# Refining a Nanobody Against a Bacterial Methyltransferase

The starting design is a nanobody that lies across strands and loops of a bacterial type 11 methyltransferase, touching it with both its CDR loops and its framework.

Target sequence: MPHRCPWYLGYVLINPLRKLLQHPAKLLTPHVRPGFRVLEPGPGMGYFTLELARLVGPTGKVHVVDIEPRMLSALGRRAESKGLEKRIDMRLGRETSLGVGDLPGEIDFVLAFAVVHELGDAANFFREAAAAMKSGATLLLAEPAGHVSEALFAEECAAAKIAGLVAVDRPDIWRSHAAVFAKP

Starting nanobody: QVQLVESGGGLVQAGGSLRLSCAASGRTDGNYLTGWFRQAPGKEREFVAVVSPNGGFTDYAHSVKGRFTISRDNAKNTVYLQMNSLKPEDTAVYYCAVIVLIFIPMAYFYWGQGTQVTVSS

This is the structural model for those sequences.
Amino acid sequence: MPHRCPWYLGYVLINPLRKLLQHPAKLLTPHVRPGFRVLEPGPGMGYFTLELARLVGPTGKVHVVDIEPRMLSALGRRAESKGLEKRIDMRLGRETSLGVGDLPGEIDFVLAFAVVHELGDAANFFREAAAAMKSGATLLLAEPAGHVSEALFAEECAAAKIAGLVAVDRPDIWRSHAAVFAKP
Amino acid sequence: QVQLVESGGGLVQAGGSLRLSCAASGRTDGNYLTGWFRQAPGKEREFVAVVSPNGGFTDYAHSVKGRFTISRDNAKNTVYLQMNSLKPEDTAVYYCAVIVLIFIPMAYFYWGQGTQVTVSS
């Protein structure tokens, strides 16, 4: 099931969430510390990716996964122009897998921003993400409220809970449904 | 450190009710969540319910929503789980947990020793 390429998700949804994308540090600073290993599926244009790379610092890492190789190439060029490429591990994913099976228990934070509703198998996404997360790590799930209904968001949250994650907060994020999960 | 003591478990008939209590000691900063998890024999520990210190945030597992209610009494530093309409599949050891968010952005989980709930058909 193809079918919701992260690149067009970025373009389609960017306008309602533009305020967040213009100030990515404000969204991310509560969740990220220097030295963190971060997972960001579906980085799109890399608005959050570059800020995550700055926040984790030279000893941290941002693992990004996209199914579109040209999106990863463009992100790599932007990262290089900012001197951040060494902090970013770009991975080509599959429709059925994040491709992070080599990172069990290694991730400190997962950013799932405007991505889960595009996946054909949210349950598998949360299973793989949870397996990669350290005990005590957190995941921010956020979806654009004008595009993703409360009912669909609740289904995504249920999938996260089935994967063993615990909802610990419902942050107020502009024009979004959002939840923070922690891994026991 | 946080110390958690669960009580209120026991044997109950299907359709019945139980109220679990979790008394916490050693916690003073108030920046935490308290919740309940359960573990049936041969299964992974699973989330049941969670509540914030002011009661403003709660969440429930889908399997218990509408039947279980979490609440807290801050004067007694105690969290309760009211379990109604109990089913045999609710049989498990129930664990109280405190989820501490002091070291943002990390969450730390502290666990009680558990209390057995057995629901007979």

All structures and binding changes here are computed predictions, unconfirmed by measurement. Numbering is sequential along each chain and follows no antibody scheme.

The binder's L33, F57 and I99 gather around target V168, while framework residues F37 and F47 cover target V166. Binder D59 and Y60 engage K161 on a target helix. CDR3 stretches from the target's H31–F36 loop past G136 to A182–P184. Each mutant is built on and compared with the reference, the best design so far.

## CDR3 and CDR1 on the target strands

A107V changes a CDR3 alanine whose backbone hydrogen bonds to that of target G136. Its predicted effect on binding is a large improvement. Valine keeps the bond and adds packing against target G136 and A182, probably filling space that alanine leaves empty. Although some contacts elsewhere lapse, this mutant becomes the reference.

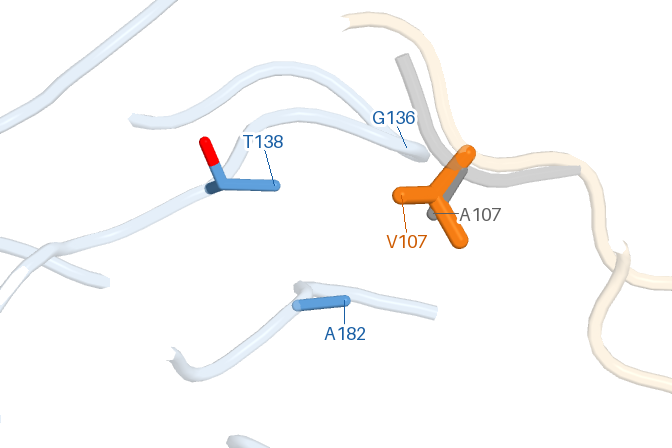
A107V beside target G136, T138 and A182, with the old side chain gray, the new one orange and target residues blue. Only one of the repeated predictions is pictured each time, with dashes for its possible hydrogen bonds; the text counts only contacts that most of the models share.

L101I alters a CDR3 leucine that rests on target V168 in the reference. The computed verdict is a large loss. Isoleucine has no lasting contact with the target, perhaps because branching nearer the backbone directs its bulk away from V168. L101 stays.

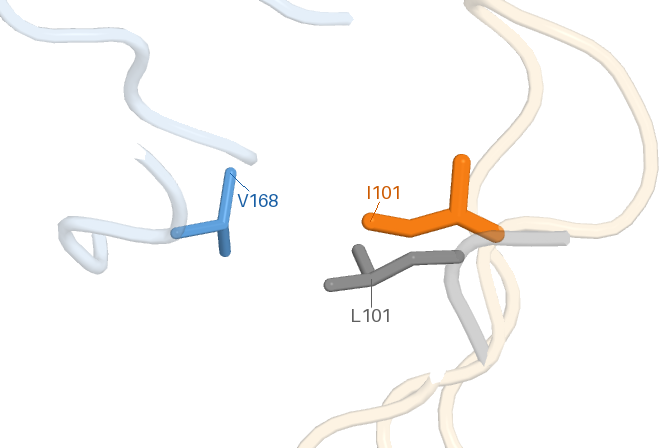
L101I with target V168.

L101R/M106G replaces the same leucine along with a CDR3 methionine that grazes target R33, F36 and G136. Modelled against the reference, its binding is judged worse, and neither change is kept. Binder R101 forms a salt bridge with target D169 in place of the V168 packing. An exposed ion pair may not repay the lost hydrophobic contact, though glycine could also loosen the loop.

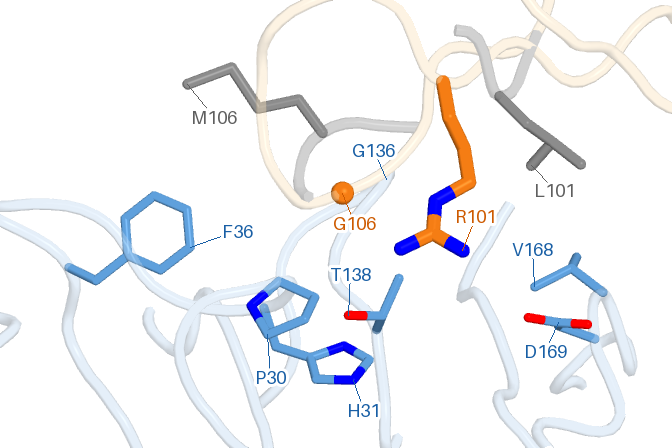
L101R/M106G with target P30, H31, F36, G136, T138, V168 and D169.

L33V shortens the binder's CDR1 leucine, which also lies against target V168. With this change, the binder is expected to grip far more loosely than the reference, so leucine stays. The mutant cannot be placed reliably on the target, leaving no contacts to explain the result.

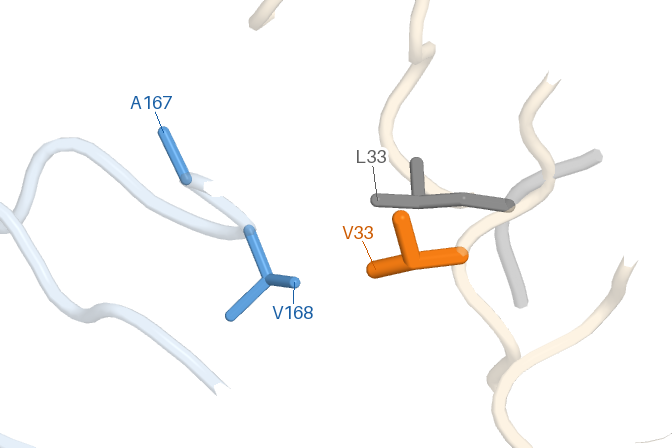
L33V with target A167 and V168.

## CDR2 at the target helix

D59I removes the CDR2 aspartate that forms a salt bridge with target K161. Applied to the reference, it is predicted to disfavor binding strongly and is set aside. No dependable bound arrangement emerges, plausibly because a hydrocarbon side chain leaves the lysine without its charge partner.

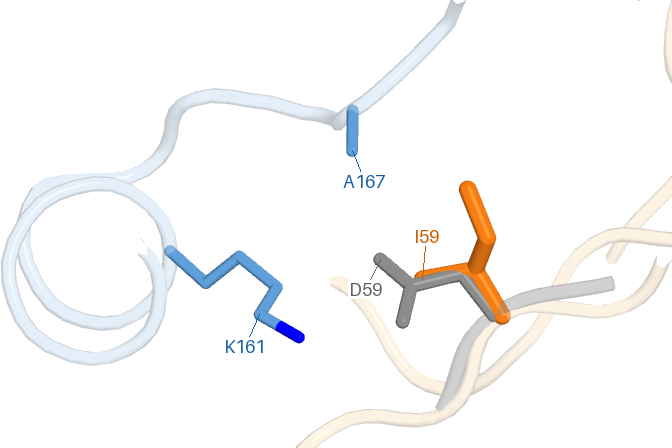
D59I laid onto the earlier design's pose, with target K161 and A167.

D59Y exchanges the same salt-bridging aspartate for tyrosine. Afterward, the computed affinity is much lower, and the binding geometry is uncertain. Tyrosine can hydrogen bond, but its bulky, neutral ring seems a poor substitute for a carboxylate. The reference still carries only A107V.

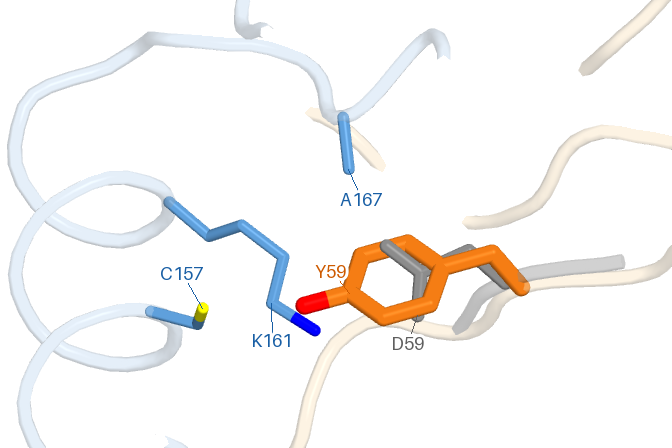
D59Y laid onto the earlier design's pose, with target C157, K161 and A167.

## The target's R33 loop and K161

F103E/P105G changes two CDR3 residues: a phenylalanine that only brushes target R33, and a proline seated against target H31, R33 and F36. The pair is predicted to improve binding and joins A107V in the reference. Binder E103 lies along target R33 and forms a salt bridge with it. Binder G105 touches the target only lightly, but neighboring I104 gains packing on target P30 and H31, while binder L101 leaves target V168. Charge pairing and a freer backbone may both help, but their contributions cannot be separated.

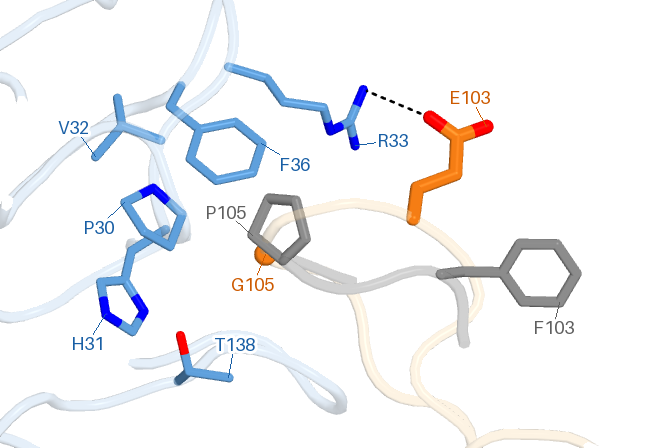
F103E/P105G with target P30, H31, V32, R33, F36 and T138.

D59G strips away the binder side chain paired with target K161. The predicted verdict is a heavy loss, with no trustworthy model of the complex, and D59 stays. Glycine cannot crowd the site, so the missing charge is the simplest explanation it shares with isoleucine and tyrosine.

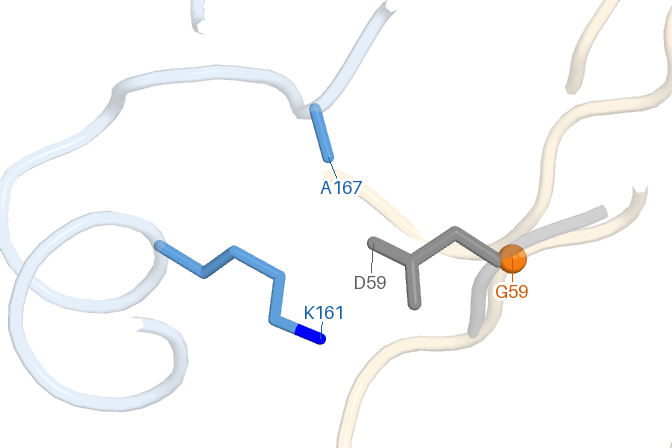
D59G laid onto the earlier design's pose, with target K161 and A167.

## Aromatic contacts and the CDR3 tip

G105F/F109W enlarges both the lightly touching glycine and a CDR3 phenylalanine nestled against target V166, A182, K183 and P184. Its modelled binding is judged far worse than that of the reference, and it is discarded. With no reliable placement to inspect, crowding at either position is only a possibility.

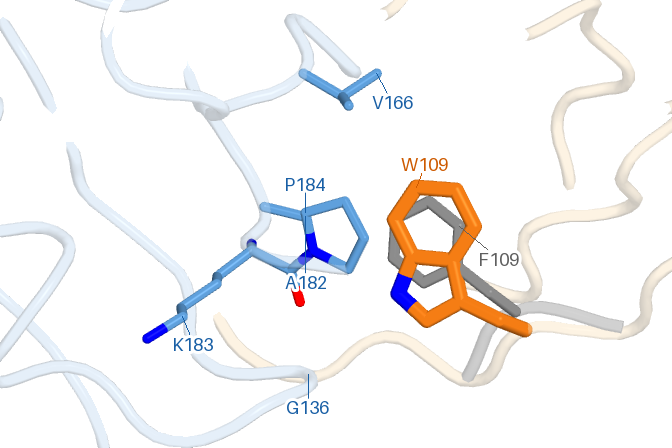
F109W in the double mutant, laid onto the earlier design's pose, with target G136, V166, A182, K183 and P184.

F57K/I104L alters the CDR2 ring spanning target A167 to R170, and the CDR3 isoleucine that contacts target P30, H31 and R33 and makes a backbone hydrogen bond to R33. This binder is expected to hold the target far more loosely and is not kept. Its position is unresolved. Putting a charge over the hydrophobic target V168 is a plausible cause, but the leucine may contribute.

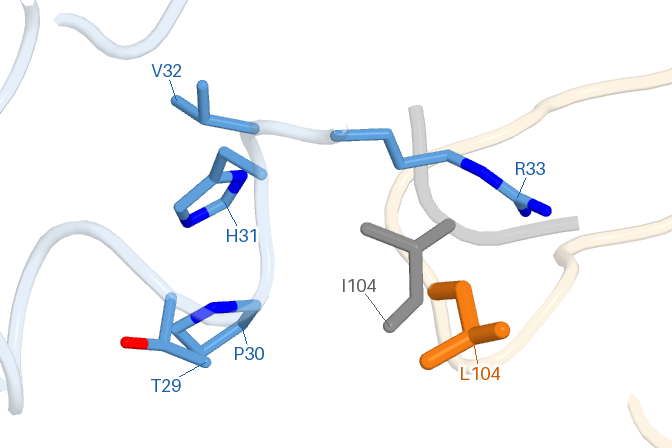
I104L in the double mutant, with target T29, P30, H31, V32 and R33.

F109W alone changes the binder ring that meets target V166 and A182–P184. Applied to the reference, it strongly disfavors predicted binding, and no convincing complex results. Tryptophan is thus damaging even without G105F, probably because its larger ring does not fit. F109 is retained.

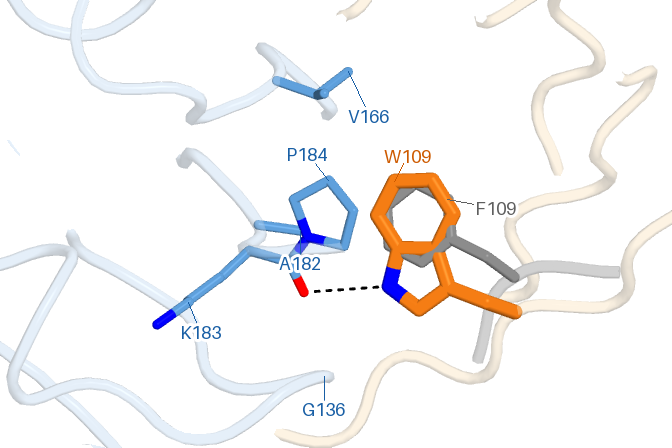
F109W with target G136, V166, A182, K183 and P184.

G105S/F109N puts polar residues in place of that ring and the glycine skimming the target loop. The expected affinity is much lower, so the reference stands. No bound structure is well supported. Asparagine probably cannot reproduce phenylalanine's broad nonpolar contact, although serine's share of the loss is unknown.

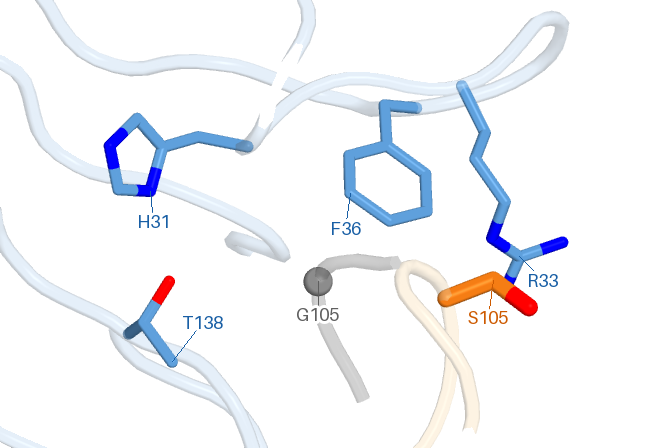
G105S in the double mutant, laid onto the earlier design's pose, with target H31, R33, F36 and T138.

## Salt bridges and backbone contacts

E103F/V107A restores two starting residues, replacing the glutamate paired with target R33 and the valine against target A182. Its computed effect is to reduce binding greatly, and it is dropped. The backbone bond to target G136 survives, but the salt bridge and A182 packing vanish, and binder F109 loses target V166. Since G105 remains, the glycine seems insufficient to sustain the earlier gains.

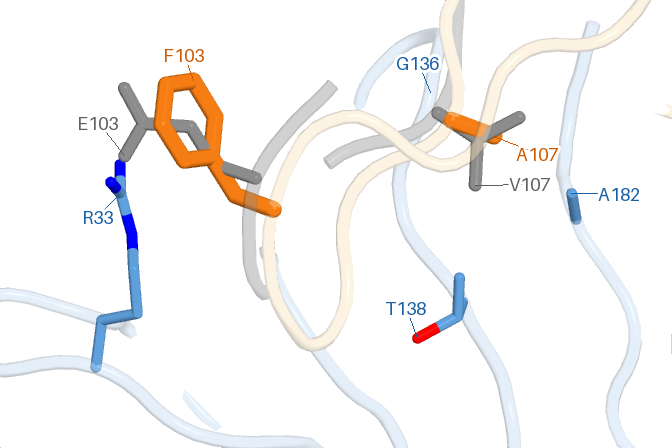
E103F/V107A with target R33, G136, T138 and A182.

D59E/V107T lengthens the acid facing target K161 and introduces a hydroxyl where valine meets target A182. The modelled verdict is a large loss, and neither change is adopted. Binder E59 keeps the salt bridge and reaches target A167, while binder T107 still packs and adds a hydrogen bond to the target G136 backbone. However, target K161 loses its contacts with binder F47 and Y60. The longer acid may displace the lysine, or burying threonine's hydroxyl may cost more than its bond returns.

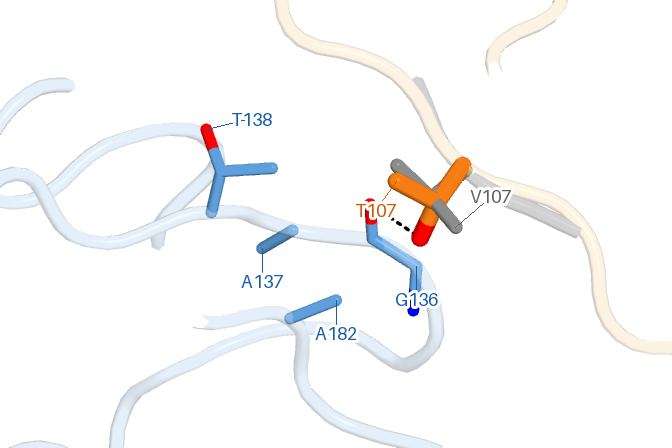
V107T in the double mutant, with target G136, A137, T138 and A182.

I104E places an acid where the binder's isoleucine meets target P30, H31 and R33. Its predicted binding is judged worse, so I104 stays. Glutamate touches only R33, without a salt bridge or the former backbone hydrogen bond. Despite the nearby positive charge, this position appears to favor nonpolar packing.

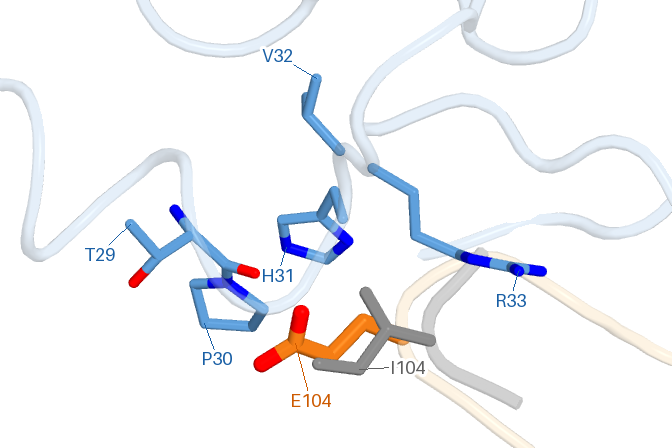
I104E with target T29, P30, H31, V32 and R33.

## CDR1 and the margins of CDR3

L33V again shortens the binder leucine on target V168, now in a reference containing F103E/P105G. The binder is expected to grip more tightly, and the change is carried forward. Valine still reaches V168, binder Y32 gains contact with target V168 and D169, and binder I99 returns to V168, although binder F57 loses D169. The smaller residue may let its neighbors close in. The same change was strongly unfavorable earlier, which suggests that this repacking depends on the altered CDR3.

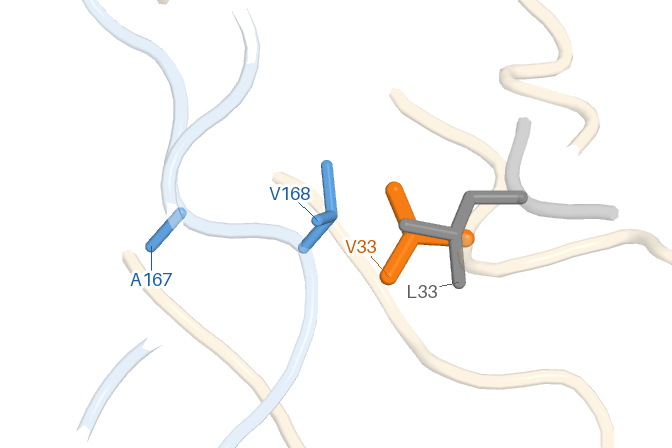
L33V with target A167 and V168.

I102L/M106G changes a CDR3 isoleucine with no persistent target contact and the methionine that grazes target R33 and G136. The pair is predicted to be roughly neutral for binding, leaving the reference unchanged. Both new residues make only glancing contact. Binder G105 gains backbone hydrogen bonds to target P30 and R33, but the binder's E103 salt bridge and Y32 contacts disappear, so the effects may cancel.

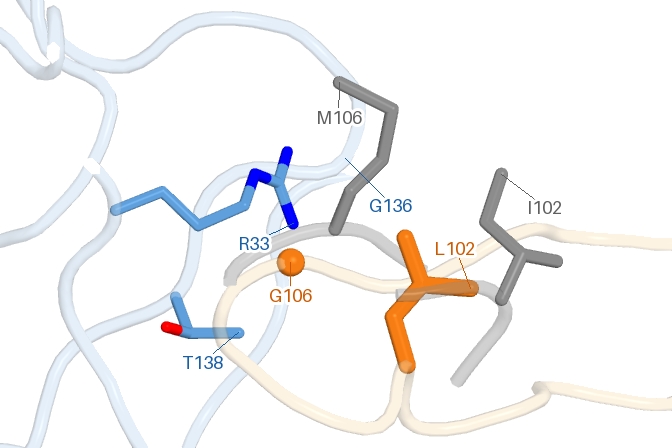
I102L/M106G with target R33, G136 and T138.

## The interface as a whole

The best design is L33V/F103E/P105G/A107V. It is predicted to bind far better than the start, and its interface is modelled with confidence.

Final nanobody: QVQLVESGGGLVQAGGSLRLSCAASGRTDGNYVTGWFRQAPGKEREFVAVVSPNGGFTDYAHSVKGRFTISRDNAKNTVYLQMNSLKPEDTAVYYCAVIVLIEIGMVYFYWGQGTQVTVSS

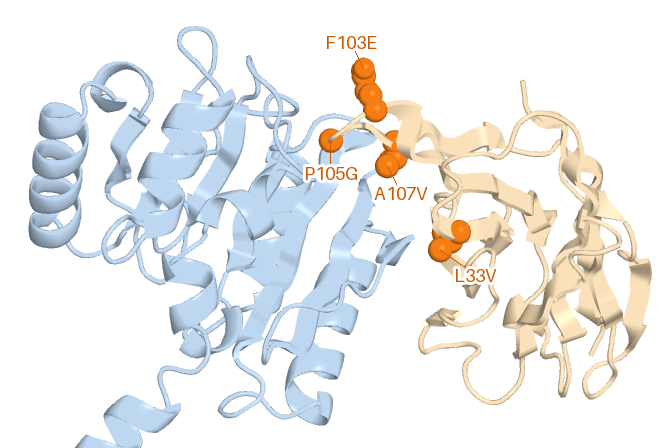
The final complex, with the target pale blue, the binder pale orange and side chains that differ from the start as orange spheres.

The predictions favor closely fitted hydrophobic cover over the target's strands. Binder F37, F47 and F109 meet target V166, while binder Y32, V33, F57 and I99 surround target V168, with valine at 33 favored only alongside the altered CDR3. Binder V107 combines a backbone bond to target G136 with compact packing on A182. At the flanks, the favored binder offers acids to the target's bases, D59 to K161 and E103 to R33, with a nonpolar I104 and a flexible G105 along the target loop.

The predictions argue against removing the charge at binder position 59, or placing isoleucine at 101, glutamate at 104 or tryptophan at 109. More tentatively, since these appear only in paired changes, they also discourage a longer acid at 59 and polar side chains at 57, 107 and 109.